Biochemist: What is the target, and where does the binder sit?

Structural biologist: It is a bacterial TIGR00725 family protein. A 68-residue minibinder lays two helices and a loop across its strands and helices, on a hydrophobic patch bordered by polar and charged residues. All the structures and binding outcomes we discuss are computed, not measured.

Biochemist: The target sequence is MTVQVAVCGPGECSDEDAAAARRVGELLAARGAVVICGGGGGVMTAVAAGARAAGGLVIGVWPGDSREGASPDLSATIVTGMGEARNAVIVRSADAVISVGGSWGTLSEVALAMRRGGIPVVALGGWRVVGAGGGDVPGVRHVATPEEAVAAALG

The starting binder, our first reference, is STIAENRAEMARILRRMASLAAQLKQFNYGSDFSPDESRRLTALLRELVEKAVRFTLVQVARDALIAQ

Predicted structure:
Amino acid sequence: MTVQVAVCGPGECSDEDAAAARRVGELLAARGAVVICGGGGGVMTAVAAGARAAGGLVIGVWPGDSREGASPDLSATIVTGMGEARNAVIVRSADAVISVGGSWGTLSEVALAMRRGGIPVVALGGWRVVGAGGGDVPGVRHVATPEEAVAAALG
Amino acid sequence: STIAENRAEMARILRRMASLAAQLKQFNYGSDFSPDESRRLTALLRELVEKAVRFTLVQVARDALIAQ
């Protein structure tokens, strides 16, 4: 059974986050995983480019009613017309979730992943959720490198 | 397979994917799913990803024939 890994991240991102996302995509593809993403810009297009460069497959779960605007690096585009609600589809389709960088949109996908449960949720950089007691909310694995992220997701 | 056969299969896959994607709207993502709903959603998503992967494989095969 082919492992499906959702990679989430902001639609606009720094060069550093783009490079990290590209490396995550390369590593996932090299390990034979199918990458699931939102299909847009920033982290989403960077991870798609990395996976495709390594010969992997990238499935975009697109919020609009047509493929217009979706990343050119997607292997296939699932046109949902669901807008932001498609984030639930992205997360539910995955055997693991990796986030790269942070935004409110990316945080919402991490939250959906944690709520469904039962799969690894790995954050490469980005935001931390802190509980009322001051410590990180449990369950999300925070890592520093693309190599660590892919190892934690597939491990 | 021929180029025409691969194009026809790609079109069939896209129609199936559109049908499966339309079914995603049947679920209430704002509430917990029953066991039956959860199984149905999981099966739907598994088939949808499988079709997307197959589409890509057929496309690669078509493109290889075109490049001959």

What does changing the binder's leucine 48 to serine do?

Structural biologist: It is predicted to be deleterious. Leu48, on the second helix, rests against the target's Ile78, and the mutant cannot be placed reliably. Serine is probably too small and polar to cover that hydrophobic side chain.

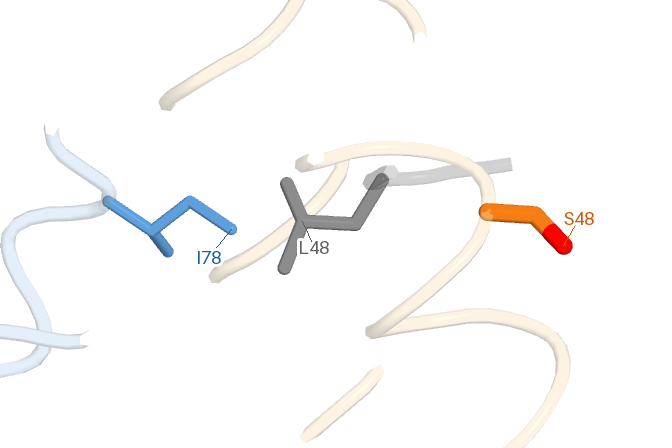
Leucine 48 to serine, overlaid on the reference pose, with the old side chain gray, the new one orange and target Ile78 blue. Dashes in these pictures mark polar contacts in a single prediction; the text counts only contacts that most of the models share.

Biochemist: And valine 49 to glutamine?

Structural biologist: That scores below the reference. Val49 touches the target's Gln4 and Ile36, whereas glutamine leaves the pose uncertain. A longer, polar side chain may fit poorly against these strands.

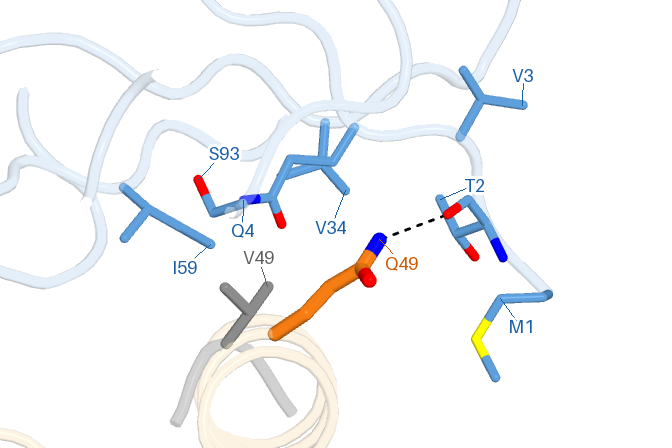
Valine 49 to glutamine, with target residues including Gln4, Val34, Ile59 and Ser93.

Biochemist: What about threonine 56 to histidine?

Structural biologist: A large predicted gain, making this the reference. Like threonine, His56 meets the target's Leu57 and Ser75 and hydrogen-bonds to the Ser75 backbone. Elsewhere, binder Lys25 gains a hydrogen bond to the backbone of target Thr80. The unchanged local contacts don't explain so large an effect.

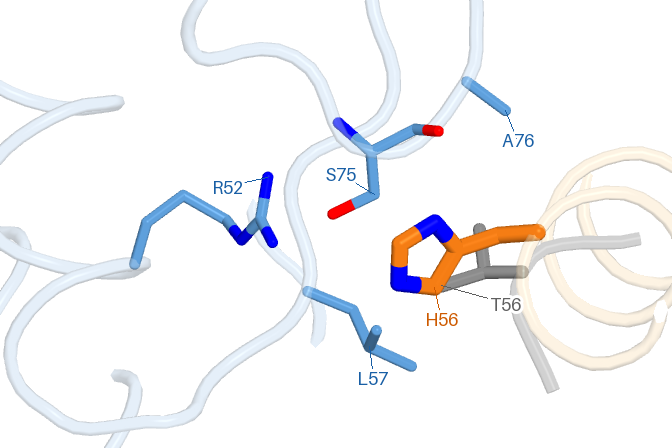
Threonine 56 to histidine, with target Arg52, Leu57, Ser75 and Ala76.

Biochemist: Valine 53 to leucine?

Structural biologist: This mutant is expected to be a weaker binder. Both side chains contact the target's Leu57 and Ile59, so the contacts offer no explanation, though compact valine may fit better.

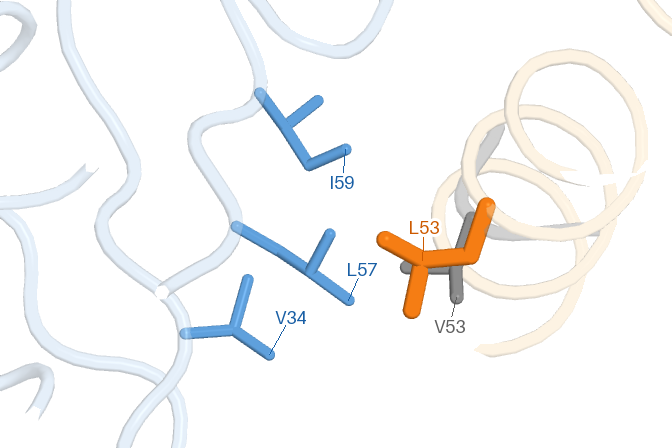
Valine 53 to leucine, with target Val34, Leu57 and Ile59.

Biochemist: How does leucine 45 to tyrosine fare?

Structural biologist: It scores far below the reference. Leu45 lies against Arg92 and Ser93 on a target helix, and with tyrosine no dependable pose emerges. The ring is probably too bulky there.

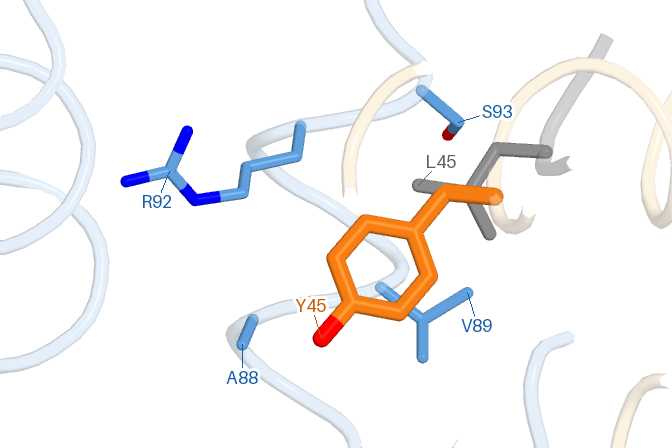
Leucine 45 to tyrosine, with target Ala88, Val89, Arg92 and Ser93.

Biochemist: And arginine 46 to phenylalanine?

Structural biologist: A large predicted loss. Arg46 forms a salt bridge with the target's Asp95, and the mutant's placement is uncertain. Phenylalanine cannot pair with a carboxylate, which likely contributes.

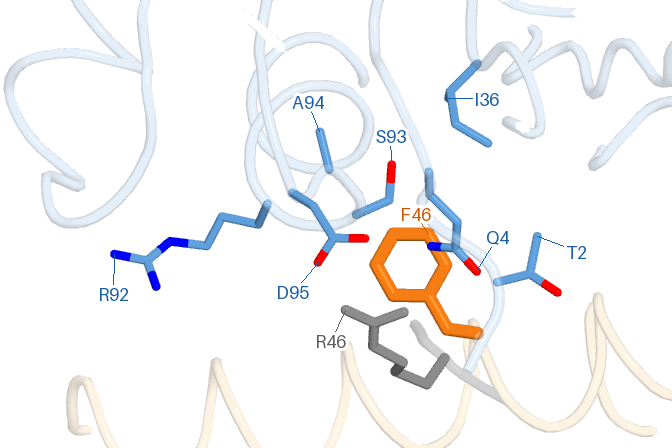
Arginine 46 to phenylalanine, overlaid on the reference pose, with target residues including Ser93 and Asp95.

Biochemist: What about alanine 21 to isoleucine together with glutamate 50 to glutamine?

Structural biologist: The pair is predicted to be beneficial, and both carry forward. On the first helix, Ala21 only grazes target Val79, while Ile21 reaches target Ile78. Position 50 has no lasting contact either way. Binder Leu45 picks up target Val89, while binder Met17 and Leu24 lose target Ile78 and Val89, respectively. Isoleucine's extra hydrophobic surface may help, but neither mutation can be credited alone.

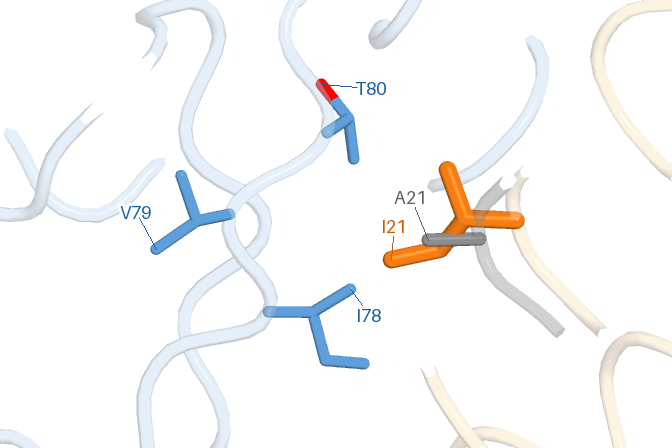
Alanine 21 to isoleucine, with target Ile78, Val79 and Thr80.

Biochemist: Tyrosine 29 to glutamine?

Structural biologist: That is expected to be a much weaker binder. From the loop, Tyr29 covers the target's Met82 and Ala88, which glutamine hardly reaches. Binder Ile21 also loses target Ile78. This nonpolar patch seems to favor a broad ring.

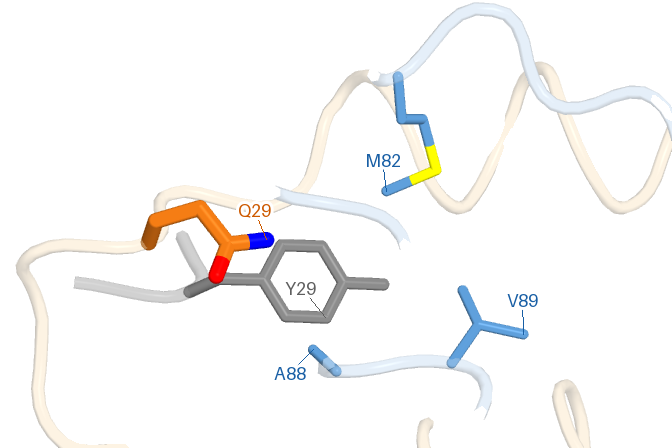
Tyrosine 29 to glutamine, with target Met82, Ala88 and Val89.

Biochemist: In the same loop, aspartate 32 to glutamate?

Structural biologist: It is predicted to be neutral, so aspartate stays. Glutamate keeps the salt bridge to the target's Arg115 and adds some packing against it, to no evident benefit.

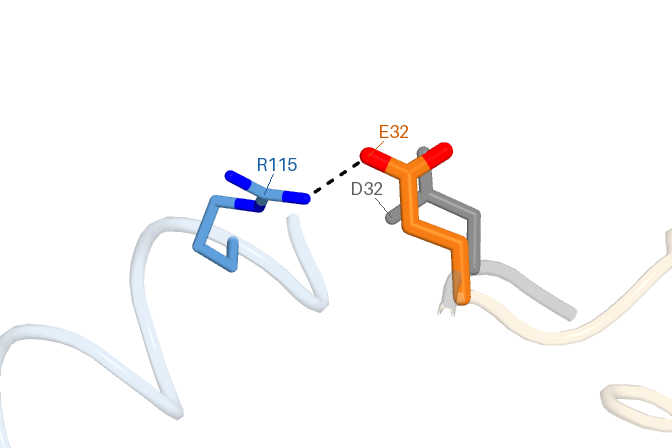
Aspartate 32 to glutamate, with target Arg115.

Biochemist: And aspartate 32 to alanine?

Structural biologist: It scores about level with the reference, which stands. Alanine gives up the bridge to target Arg115 entirely, suggesting that it contributes little, perhaps because water competes for both charges.

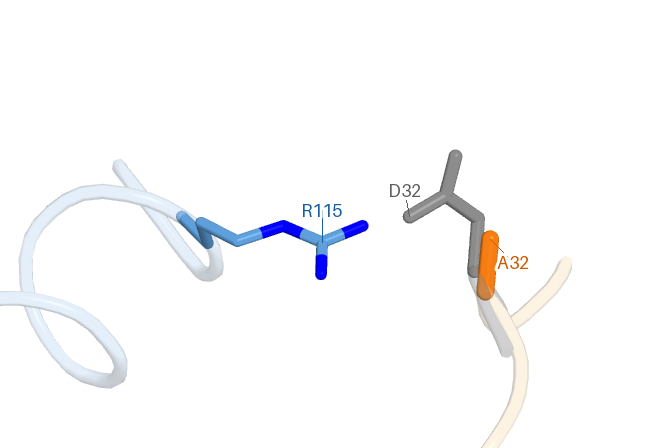
Aspartate 32 to alanine, with target Arg115.

Biochemist: How does leucine 45 to serine fare?

Structural biologist: It scores far above the reference and replaces it. Serine keeps leucine's target partners, Val89, Arg92 and Ser93. The binder's Met17 regains target Ile78, its Ile21 moves from target Ile78 to Thr80, and its Leu24 reaches target Met82, although its Phe33 loses target Arg92. A smaller residue may let both helices settle more favorably.

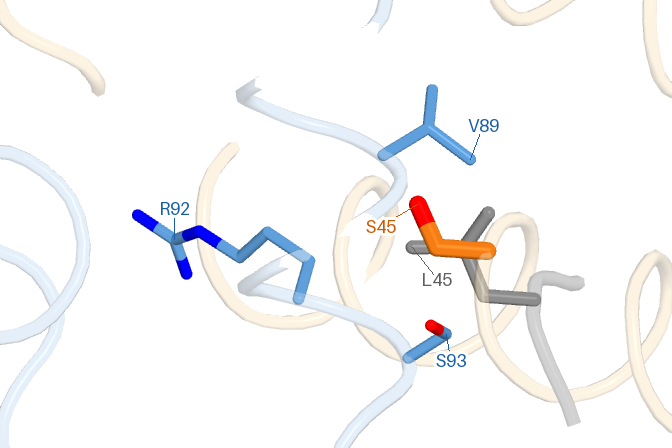
Leucine 45 to serine, with target Val89, Arg92 and Ser93.

Biochemist: What about leucine 24 to phenylalanine?

Structural biologist: A predicted loss. The ring keeps the target's Met82 and Val89 and adds Ala88, but binder Tyr29 loses target Met82, Ala85 and Ala88. The two rings apparently compete for one patch.

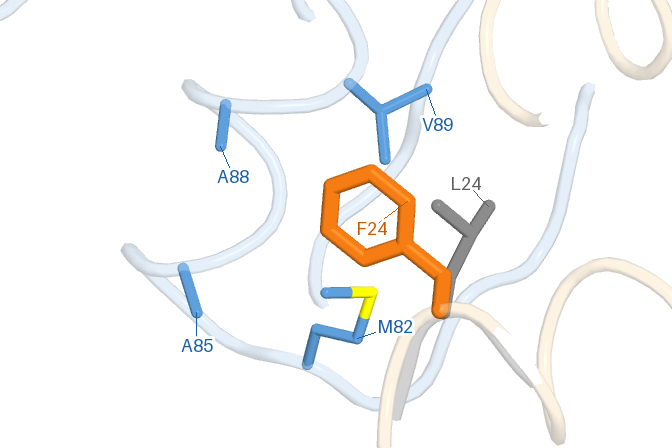
Leucine 24 to phenylalanine, with target Met82, Ala85, Ala88 and Val89.

Biochemist: And leucine 24 to tryptophan?

Structural biologist: This is also predicted to be deleterious. Tryptophan touches the same residues as phenylalanine, and the backbone of binder Ser31 gains a hydrogen bond to target Arg115. However, binder Tyr29 loses target Met82 and Ala85, and binder Leu41 loses target Arg92. Again, bulk seems to displace neighbors.

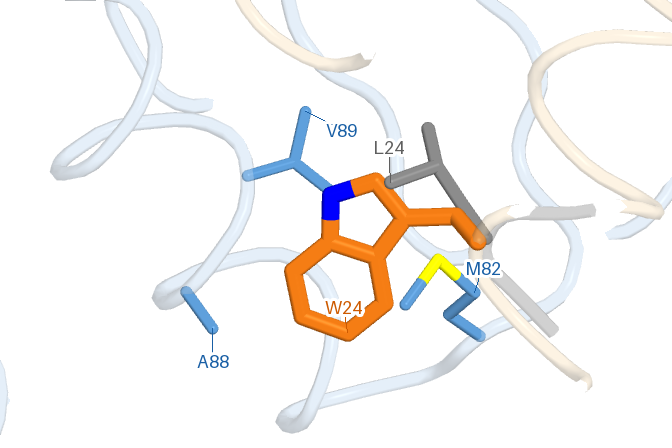
Leucine 24 to tryptophan, with target Met82, Ala88 and Val89.

Biochemist: Serine 45 to tyrosine?

Structural biologist: The predicted loss is large. Tyrosine adds target Ala88 to serine's partners, but binder Leu24 and Tyr29 lose target Val89 and Ala88, respectively, and the backbone of binder Ser38 loses its hydrogen bond to target Arg92. The ring may wedge the surfaces apart.

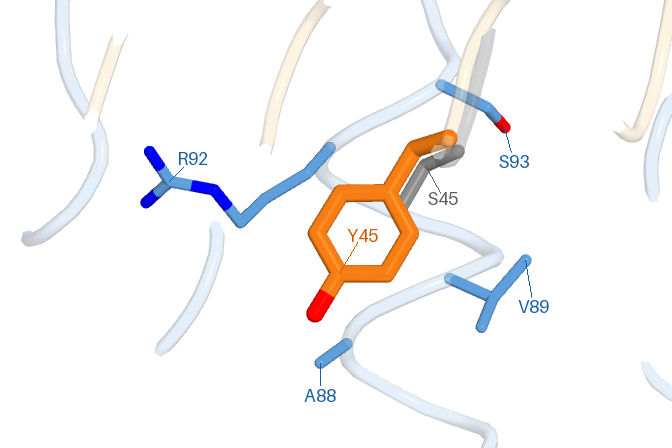
Serine 45 to tyrosine, with target Ala88, Val89, Arg92 and Ser93.

Biochemist: What about lysine 25 to tyrosine together with serine 45 to aspartate?

Structural biologist: That mutant scores far below the reference. Tyr25 keeps the hydrogen bond to the target backbone at Thr80 and adds others at Gly81 and Met82, while Asp45 retains serine's partners. Yet binder Ile21 loses target Thr80, and binder Leu24 loses target Met82 and Val89. Burying aspartate's charge or accommodating the ring could be responsible; the effects can't be separated.

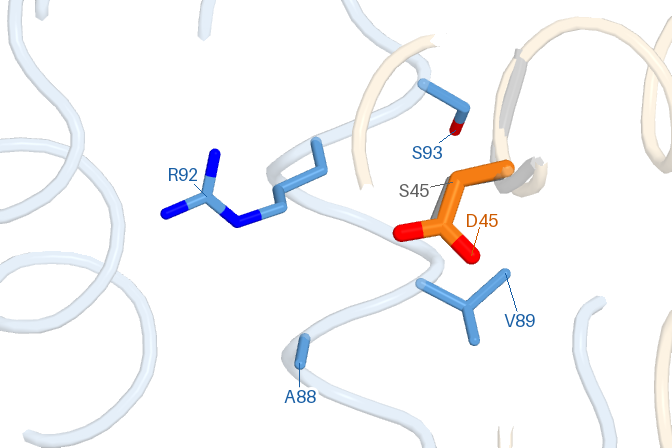
Serine 45 to aspartate, with target Ala88, Val89, Arg92 and Ser93.

Biochemist: Asparagine 6 to threonine?

Structural biologist: It is predicted to be neutral and isn't kept. Neither residue at this first-helix position steadily contacts the target.

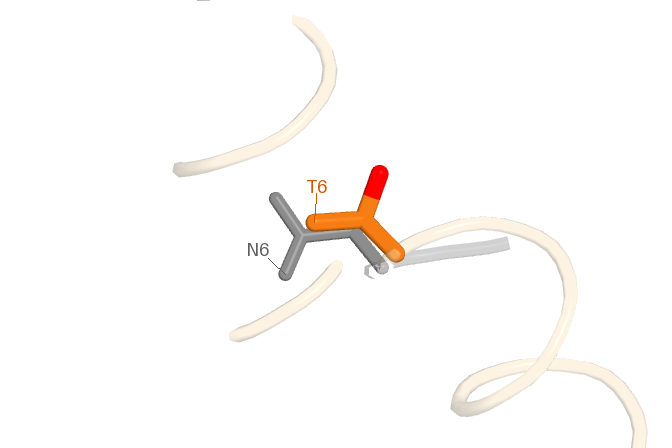
Asparagine 6 to threonine, with no target residue near enough to draw.

Biochemist: And threonine 42 to aspartate?

Structural biologist: It scores about the same, so threonine stays. A hydrogen bond to the target's Arg92 gives way to packing against it and salt bridges with both Arg92 and Arg116. The cost of stripping water from those charges may cancel their attraction.

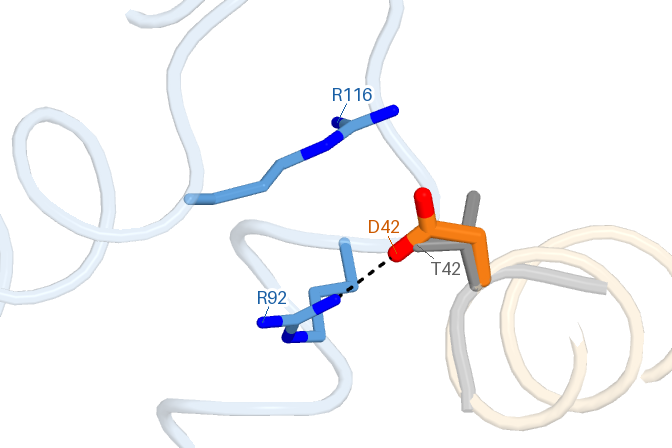
Threonine 42 to aspartate, with target Arg92 and Arg116.

Biochemist: Serine 1 to proline?

Structural biologist: Essentially no change is predicted, and the reference stands. This end of the binder makes no persistent target contact with either residue.

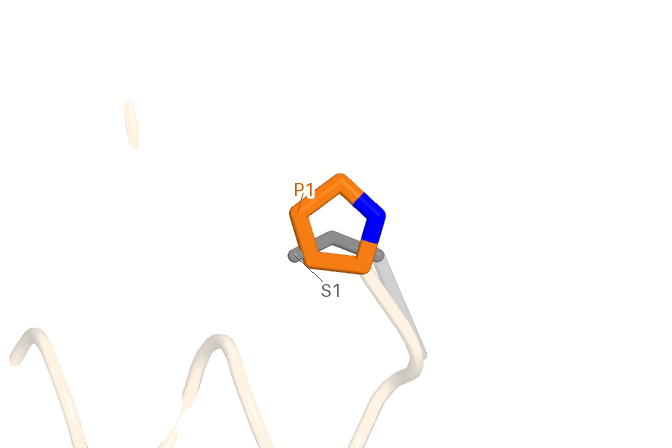
Serine 1 to proline, with no target residue near enough to draw.

Biochemist: What about leucine 41 to proline?

Structural biologist: It is predicted to be strongly deleterious. Leu41 leans on the target's Arg92, and the mutant has no trustworthy placement. Proline lacks a backbone amide hydrogen and probably disrupts the second helix.

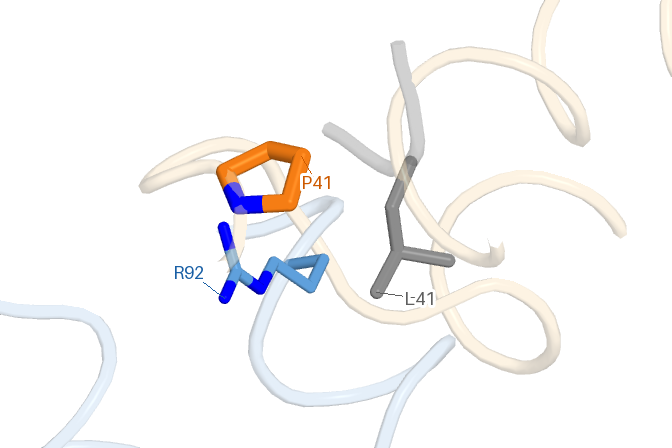
Leucine 41 to proline, overlaid on the reference pose, with target Arg92.

Biochemist: Which design ranks highest overall?

Structural biologist: The one carrying Ile21, Ser45, Gln50 and His56. It has a confidently modelled interface and is expected to be a much stronger binder than the start. Its sequence is STIAENRAEMARILRRMASLIAQLKQFNYGSDFSPDESRRLTALSRELVQKAVRFHLVQVARDALIAQ

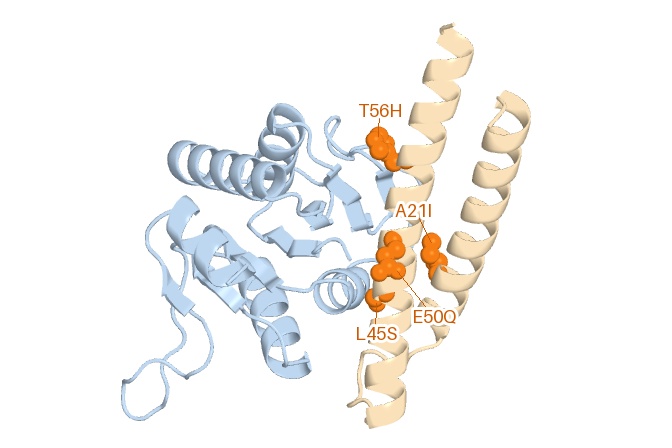
The final complex, with the target pale blue, the binder pale orange and side chains that differ from the start as orange spheres.

Biochemist: So what does this target want from a binder?

Structural biologist: The predictions favor aliphatic side chains on the target's strands: binder Leu48 against target Ile78, and Val49 and Val53 around target Ile59. Over the target's Met82, they favor the binder's aromatic Tyr29 beside a moderately sized Leu24. They prefer small, uncharged serine at binder position 45, histidine at 56, and a positive Arg46 facing target Asp95. Binder Ile21 and Gln50 are supported only as a pair.

They disfavor rings at binder positions 24, 45 and 46, serine at 48, glutamine at 29 or 49, leucine at 53 and proline at 41. Salt bridges from positions 32 and 42 appear optional, and extra contacts seem a poor trade when they cost neighboring residues their packing.